Biochemist: The target is an AcrR family transcriptional regulator from Bacillales, with this sequence: MKRKKLERPELMRVTEKLLLEQGYGGFNFSALSTLLEIGRSTLYEYYASKDDLIADYMNELMVNYTDELSTIVAHKDAKEQLLKLIELMIKYTHIHSILRIIPLLQSDSDVVTKMKQTFIEDHLHIIKKIIDIVENGKQANVIREEIPTDVLVNLLFNTINKPTSLKMDNQAWAKWVWEIIYIGIEPKGN

The starting minibinder is: MKKIYPEKLTITGLDFIEKVFELIEEYPDEKIIIRVKFGNAEITITIDGGKIKAEIDDDEALIYFVFYLSLEVKIEIELVEKEKR

Modelled complex:
């Protein structure tokens, strides 16, 4: 059987899976190479350390999240913006678990150092865009004006993650989260 | 290099985000330096011409930054009038 070539999308998907299942301490190139069906030496041709790979993965995660969020911000309908934001946050339900790994990285390589700086810079812009979506929803009368923006933003960040014990898929979870949140925030008629 | 507006604040993470972008809007011609303090660790945010750059003195500060929306943070704000050359 022919050994498959290492493809970046597969590398990043398996990297994410291993980080989520084993954490930083359990992540190693031996386990990763086995899952990818490649030699461990092949990984070292691309990355000097596991920290460099994890940093490259973190950069890709942030780019993908930021790109999707920018698409949402460009949408004209405030209700659709809010729905798409909730769907995005649920799609990345694992993001806080991954972000907790950043302070554990041991390497002082240029890749890791730059990733930490970029994370802070990008995170400020991401949160501002989320605040703007909520404020736009208030201006468009999609969200009740009396709901404090900080309460809603904190609710979105702290309550939207699907529990691991729940057998519902992410799309079904997103649908019910949307139904519950939107009923609570939409303008009240007479 | 001049200091125009030194300020020390204890604020929430959401208020910190809003403060950053208020300062950019209010002082477009100034260099803004914000020091975010977490015990003995610090993150320095420099804003120049609306461009945000970050420097980290200790990785411990990153742990606090990951969760700052739920925390009060101490910040020091410095505005520096730029020389036009």
């Amino acid at each position: 059987m022919k050994r498959k070539k290492l493809e970046r999308p597969e590398l990043m998907r398996v990297t994410e899976k291993l980080l989520l299942e084993q954490g930083y301490g359990g992540f190693n190139f031996s386990a990763l190479s086995t899952l990818l069906e490649i030699g461990r030496s092949t990984l070292y041709e691309y990355y000097a350390s596991k920290d460099d790979l994890i940093a490259d993965y973190m950069n890709e995660l942030m780019v993908n999240y930021t790109d999707e969020l920018s698409t949402i911000v460009a949408h004209k309908d405030a209700k659709e913006q809010l729905l798409k934001l909730i769907e995005l946050m649920i799609k990345y339900t694992h993001i806080h678990s991954i972000l907790r790994i950043i302070p554990l990285l041991q390497s002082d390589s240029d890749v890791v150092t730059k990733m930490k700086q970029t994370f802070i810079e990008d995170h400020l812009h991401i949160i501002k865009k989320i605040i703007d979506i909520v404020e736009n929803g208030k201006q468009a009368n999609v969200i009740r004006e009396e709901i404090p923006t900080d309460v809603l933003v904190n609710l979105l960040f702290n309550t939207i993650n699907k529990p691991t014990s729940l057998k519902m898929d992410n799309q079904a979870w997103a649908k019910w989260v949307w139904e519950i949140i939107y009923i609570g925030i939409e303008p009240k008629g007479n | 290099m001049k200091k125009i507006y030194p300020e020390k604040l204890t604020i929430t993470g959401l208020d910190f985000i809003e403060k950053v972008f208020e300062l950019i809007e209010e002082y477009p011609d100034e260099k803004i330096i914000i020091r975010v303090k977490f015990g003995n660790a610090e993150i320095t945010i420099t804003i120049d011409g609306g461009k945000i750059k970050a420097e980290i003195d200790d990785d411990e500060a990153l742990i606090y930054f990951v969760f700052y929306l739920s925390l009060e943070v101490k910040i020091e704000i410095e505005l520096v009038e730029k020389e036009k050359r």

Structural biologist: Every structure and binding effect we discuss is computed, and none is measured.

Biochemist: Is this binder improved by F67M?

Structural biologist: It appears so: predicted binding improves, and this variant becomes the running best. F67, on the binder's second helix, rests against target R100, whereas methionine only grazes it. A large aromatic ring may be a poor match for that charged neighbour.

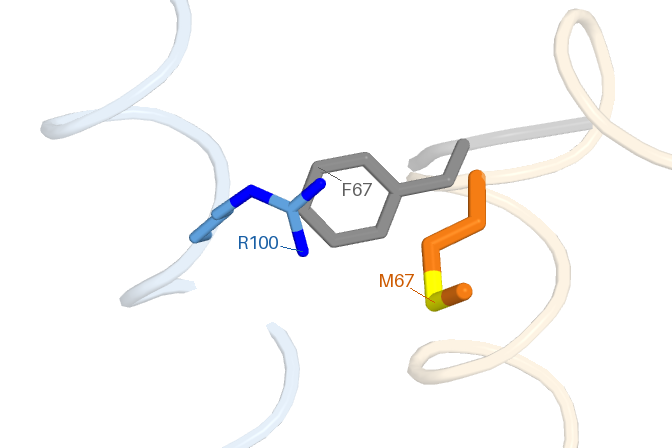
F67M beside target R100, with the old side chain gray, the new one orange and target residues blue. Each close-up shows one of several predicted models, with close polar atoms joined by dashes; the discussion ignores those that don't recur across predictions.

Biochemist: Does I56S hurt binding?

Structural biologist: No, predicted binding is essentially unchanged, and the edit is not kept. I56, on the binder's fourth strand, lies against target K116 and I120, while serine makes no lasting contact. The pose shifts: among other changes, binder D59 loses its salt bridge to target K116, while binder E60 and I63 reach target P103 and I102, respectively. The gains may offset the losses.

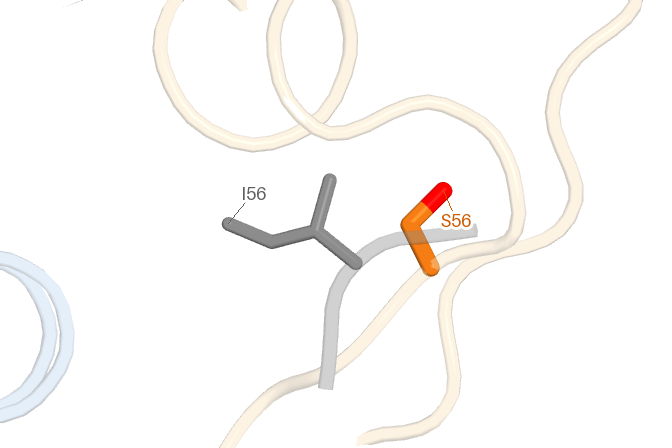
I56S, with the old binder laid onto the new pose and no target residue close enough to draw.

Biochemist: My colleague thinks the variant with I45T and F65M binds more poorly than the running best. Is that true?

Structural biologist: Yes, it is predicted to be far worse. Binder I45, on the third strand, meets target L124, and F65, on the second helix, sits against target F119, I120 and H123. The variant has no reliable placement on the target. Lost hydrophobic packing is a plausible cause, but neither edit can be blamed individually.

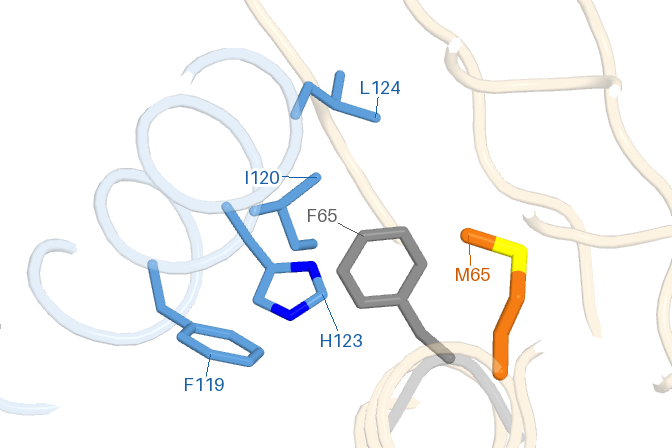
F65M laid onto the earlier design's pose, with target F119, I120, H123 and L124.

Biochemist: Does I17F improve recognition of the target?

Structural biologist: No, predicted recognition worsens sharply. I17, on the binder's first helix, nestles among target L124, I127, K128 and I131. With phenylalanine, no convincing bound arrangement emerges. Both residues are hydrophobic, so the ring is probably too bulky for this spot.

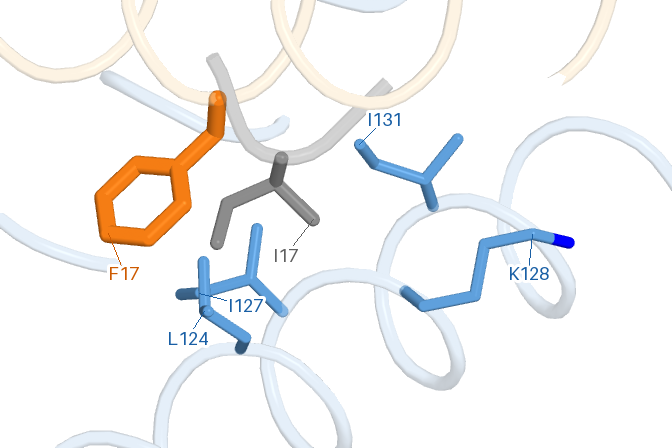
I17F with target L124, I127, K128 and I131.

Biochemist: Could you tell me how binding shifts, if at all, with M67N?

Structural biologist: It shifts upward in the prediction, and N67 joins the running best. Methionine only brushes target R100, and asparagine has no stable target contact, so no new interaction explains the gain. Both edits here suggest that this peripheral position does better as it becomes less hydrophobic.

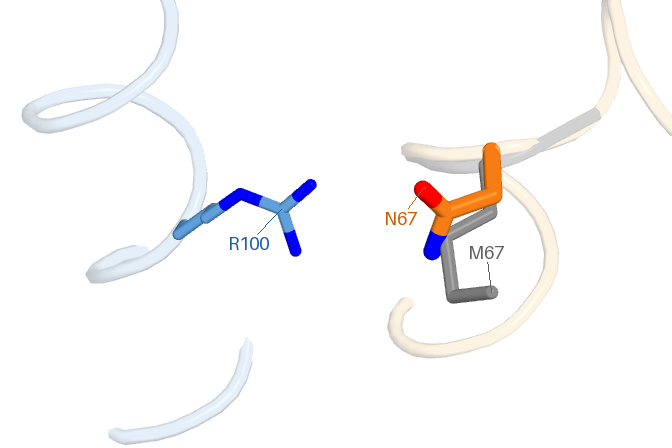
M67N with target R100.

Biochemist: Does F65L do anything to binding at all?

Structural biologist: Yes, it greatly weakens predicted binding. Leucine still reaches target I120 and H123, and adds a backbone hydrogen bond to H123, but it gives up target F119. Binder F16 also loses target L124, and new contacts with target I102 and P103 do not compensate. The aromatic ring seems necessary to span this patch.

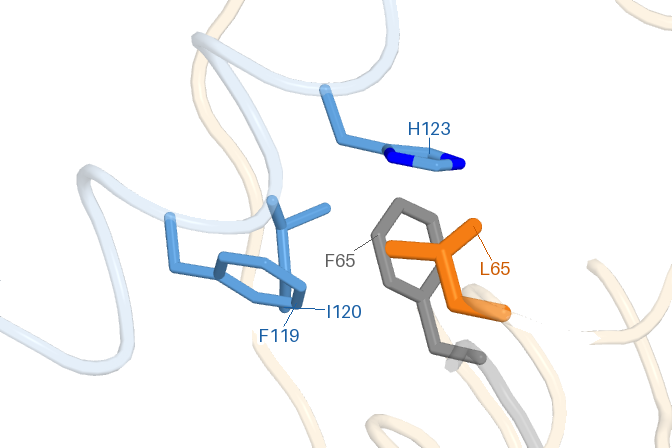
F65L with target F119, I120 and H123.

Biochemist: Is the binder improved by I56V?

Structural biologist: It appears not; modelled binding worsens. Valine, one carbon smaller, loses target K116 and only skims I120, while binder L69 loses target I127. Size alone cannot explain this, since serine is tolerated in the earlier variant. The difference may be that serine comes with a shifted pose and compensating contacts.

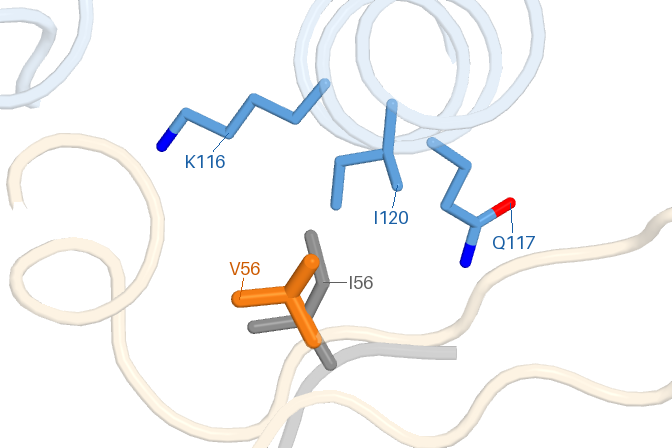
I56V with target K116, Q117 and I120.

Biochemist: Does I52Y hurt binding?

Structural biologist: Yes, predicted binding suffers badly. I52, on the binder's fourth strand, touches target H125, and tyrosine adds E121 and L124. However, binder A54 loses its backbone hydrogen bond to target E121, and binder F16 loses target L124. The larger ring may win its contacts by disturbing its neighbours.

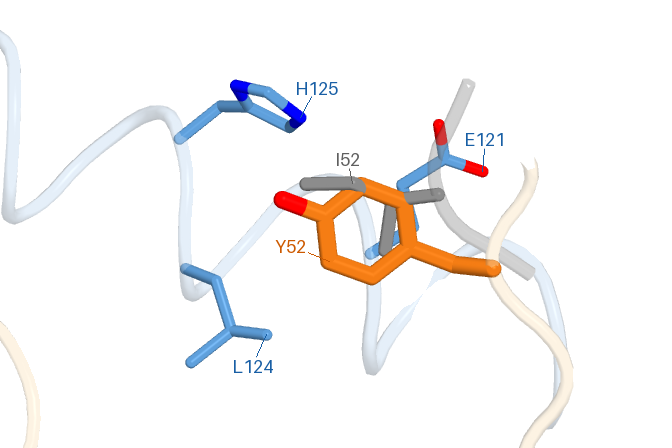
I52Y with target E121, L124 and H125.

Biochemist: My colleague expects L62K to bind more poorly than the running best. What is your opinion?

Structural biologist: The prediction agrees, by a wide margin. L62, on the binder's second helix, fits against target P103, K116 and I120, and the lysine variant cannot be placed with confidence. A positive charge probably sits badly on this largely nonpolar patch, especially beside target K116.

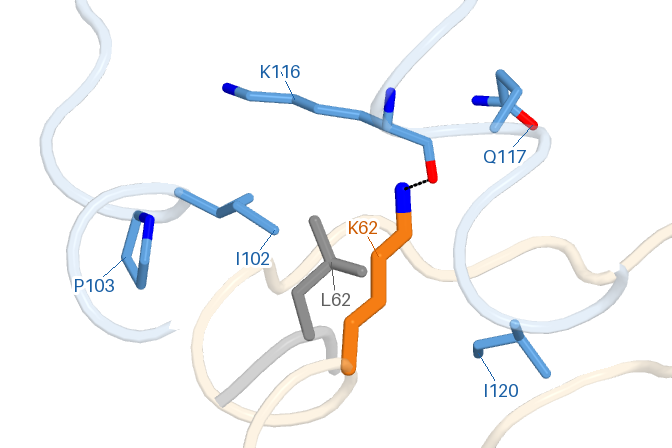
L62K with target I102, P103, K116, Q117 and I120.

Biochemist: Does L62R confer better recognition?

Structural biologist: No, computed recognition is far worse. Leucine's contacts with target P103, K116 and I120 again give way to an uncertain binding mode. Arginine shares lysine's charge and long reach, which supports the same interpretation.

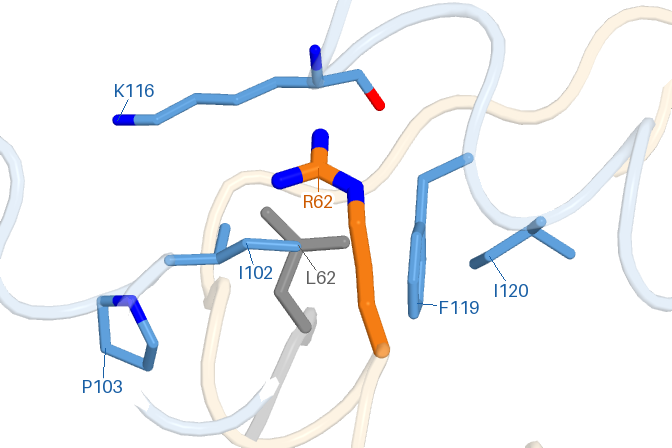
L62R with target I102, P103, K116, F119 and I120.

Biochemist: How does binding shift, if at all, with L14I?

Structural biologist: Predicted binding stays about level, so the running best keeps L14. At this position on the binder's first helix, both isomers contact target I131, D150 and V153. Binder E18 comes near the similarly charged target E135, with no evident net cost.

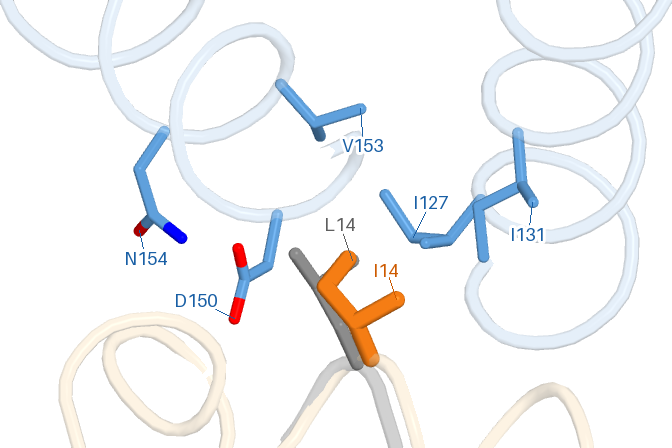
L14I with target I127, I131, D150, V153 and N154.

Biochemist: Does L14R do anything to binding?

Structural biologist: Yes, it weakens modelled binding. Arginine keeps contact with target D150, but forms no salt bridge and loses I131 and V153. Covering those hydrophobic residues seems to matter more here than offering an opposite charge.

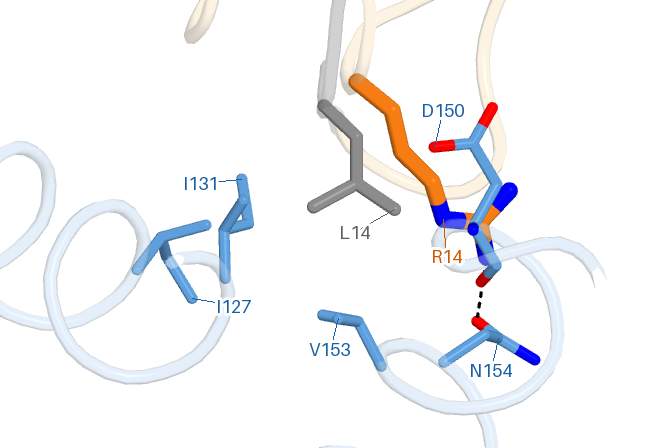
L14R with target I127, I131, D150, V153 and N154.

Biochemist: Is the binder improved by L14Q?

Structural biologist: Apparently not; predicted binding declines. Glutamine retains target I131 and D150 but loses V153. Both polar replacements lose that valine while isoleucine keeps it, suggesting that binder position 14 needs an aliphatic side chain.

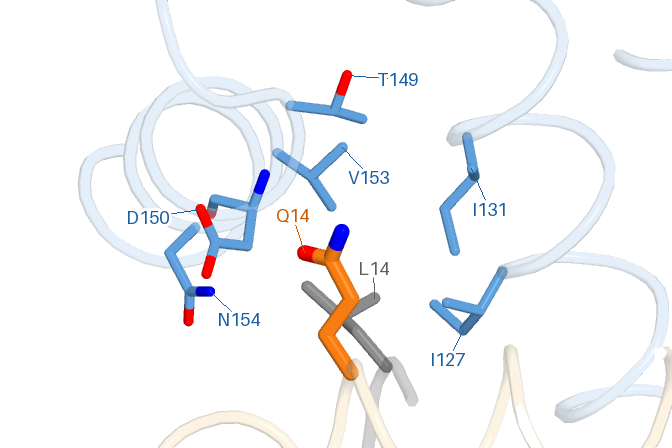
L14Q with target I127, I131, T149, D150, V153 and N154.

Biochemist: Do E18R and I63D together hurt binding?

Structural biologist: No, they greatly help predicted binding, and both enter the running best. On the binder's first helix, E18 only grazes target K128 and I131, whereas R18 forms a salt bridge with target D150. On the second helix, I63 leans on target P103, which D63 scarcely reaches. Binder D15 also ends up near target D150, a potentially repulsive pairing. The salt bridge is an attractive explanation, but no variant separates the two edits.

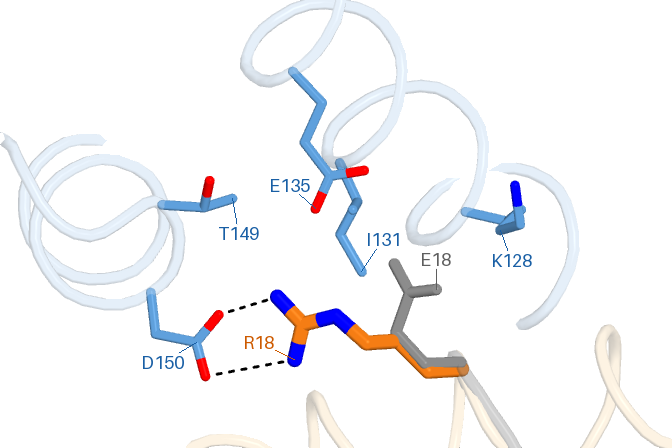
E18R with target K128, I131, E135, T149 and D150.

Biochemist: On this new running best, my colleague thinks I56V binds more poorly. Is that so?

Structural biologist: Yes, predicted binding drops again. Isoleucine's packing against target K116 and I120 dwindles to a light touch on I120. The repeat suggests that its extra reach matters in this pose.

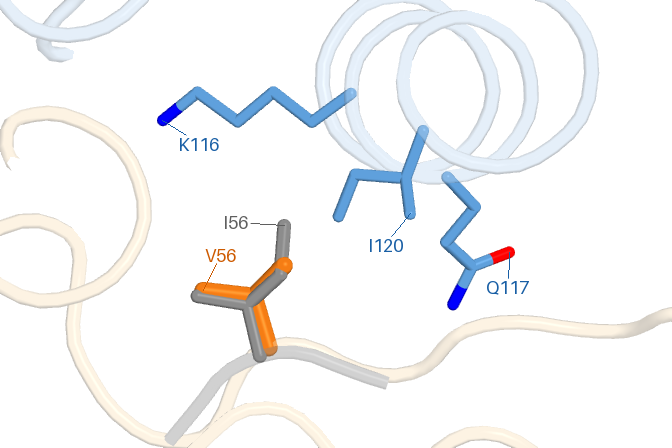
I56V with target K116, Q117 and I120.

Biochemist: Does L62I with V80A improve recognition?

Structural biologist: No, modelled recognition worsens. Binder I62 keeps target P103, K116 and I120 and adds I102, but binder Y68 loses its hydrogen bond to target H123. Position 80, on the binder's fifth strand, has no persistent target contact with either residue. Branching near the backbone may unsettle the helix, or alanine may loosen the fold; the two effects cannot be separated.

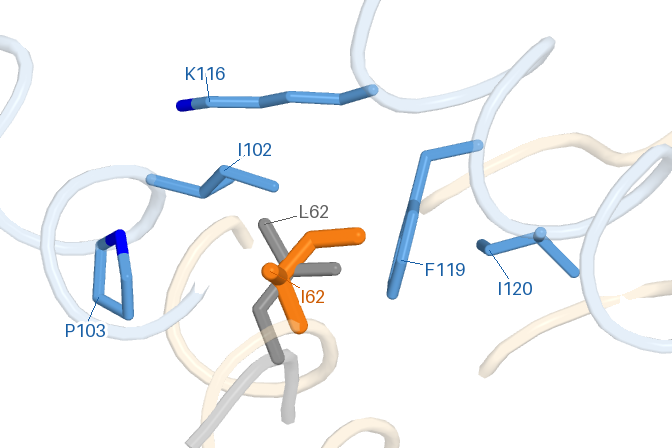
L62I with target I102, P103, K116, F119 and I120.

Biochemist: Which design is best overall?

Structural biologist: The one carrying E18R, I63D and F67N, the latter reached through methionine. It is predicted to bind far better than the start, with a confidently modelled interface. Its sequence is: MKKIYPEKLTITGLDFIRKVFELIEEYPDEKIIIRVKFGNAEITITIDGGKIKAEIDDDEALDYFVNYLSLEVKIEIELVEKEKR

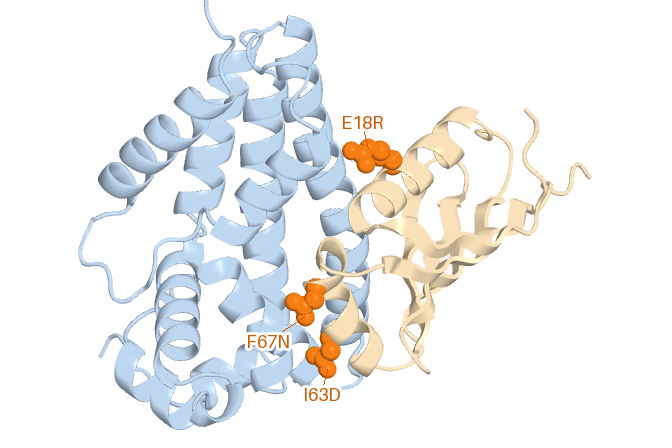
The whole final complex, with the target pale blue, the binder pale orange and side chains that differ from the start as orange spheres.

Biochemist: So what does this target want from a binder?

Structural biologist: The predictions favor closely fitted hydrophobic side chains along the target helix bearing F119, I120, L124, I127 and I131. On the binder, that means an aromatic F65, leucine at 62, isoleucine at 17, 52 and 56, and leucine or isoleucine at 14 to reach target V153. Around this core, binder D59 pairs with target K116, and binder A54 and Y68 hydrogen-bond to target E121 and H123, respectively.

At the edges, they favor a small polar residue at binder position 67, and the combination of D63 with R18, which pairs with target D150. They argue against aromatic bulk at binder positions 17 and 52, positive charge at 62, polar residues at 14, valine at 56 and removing the ring at 65.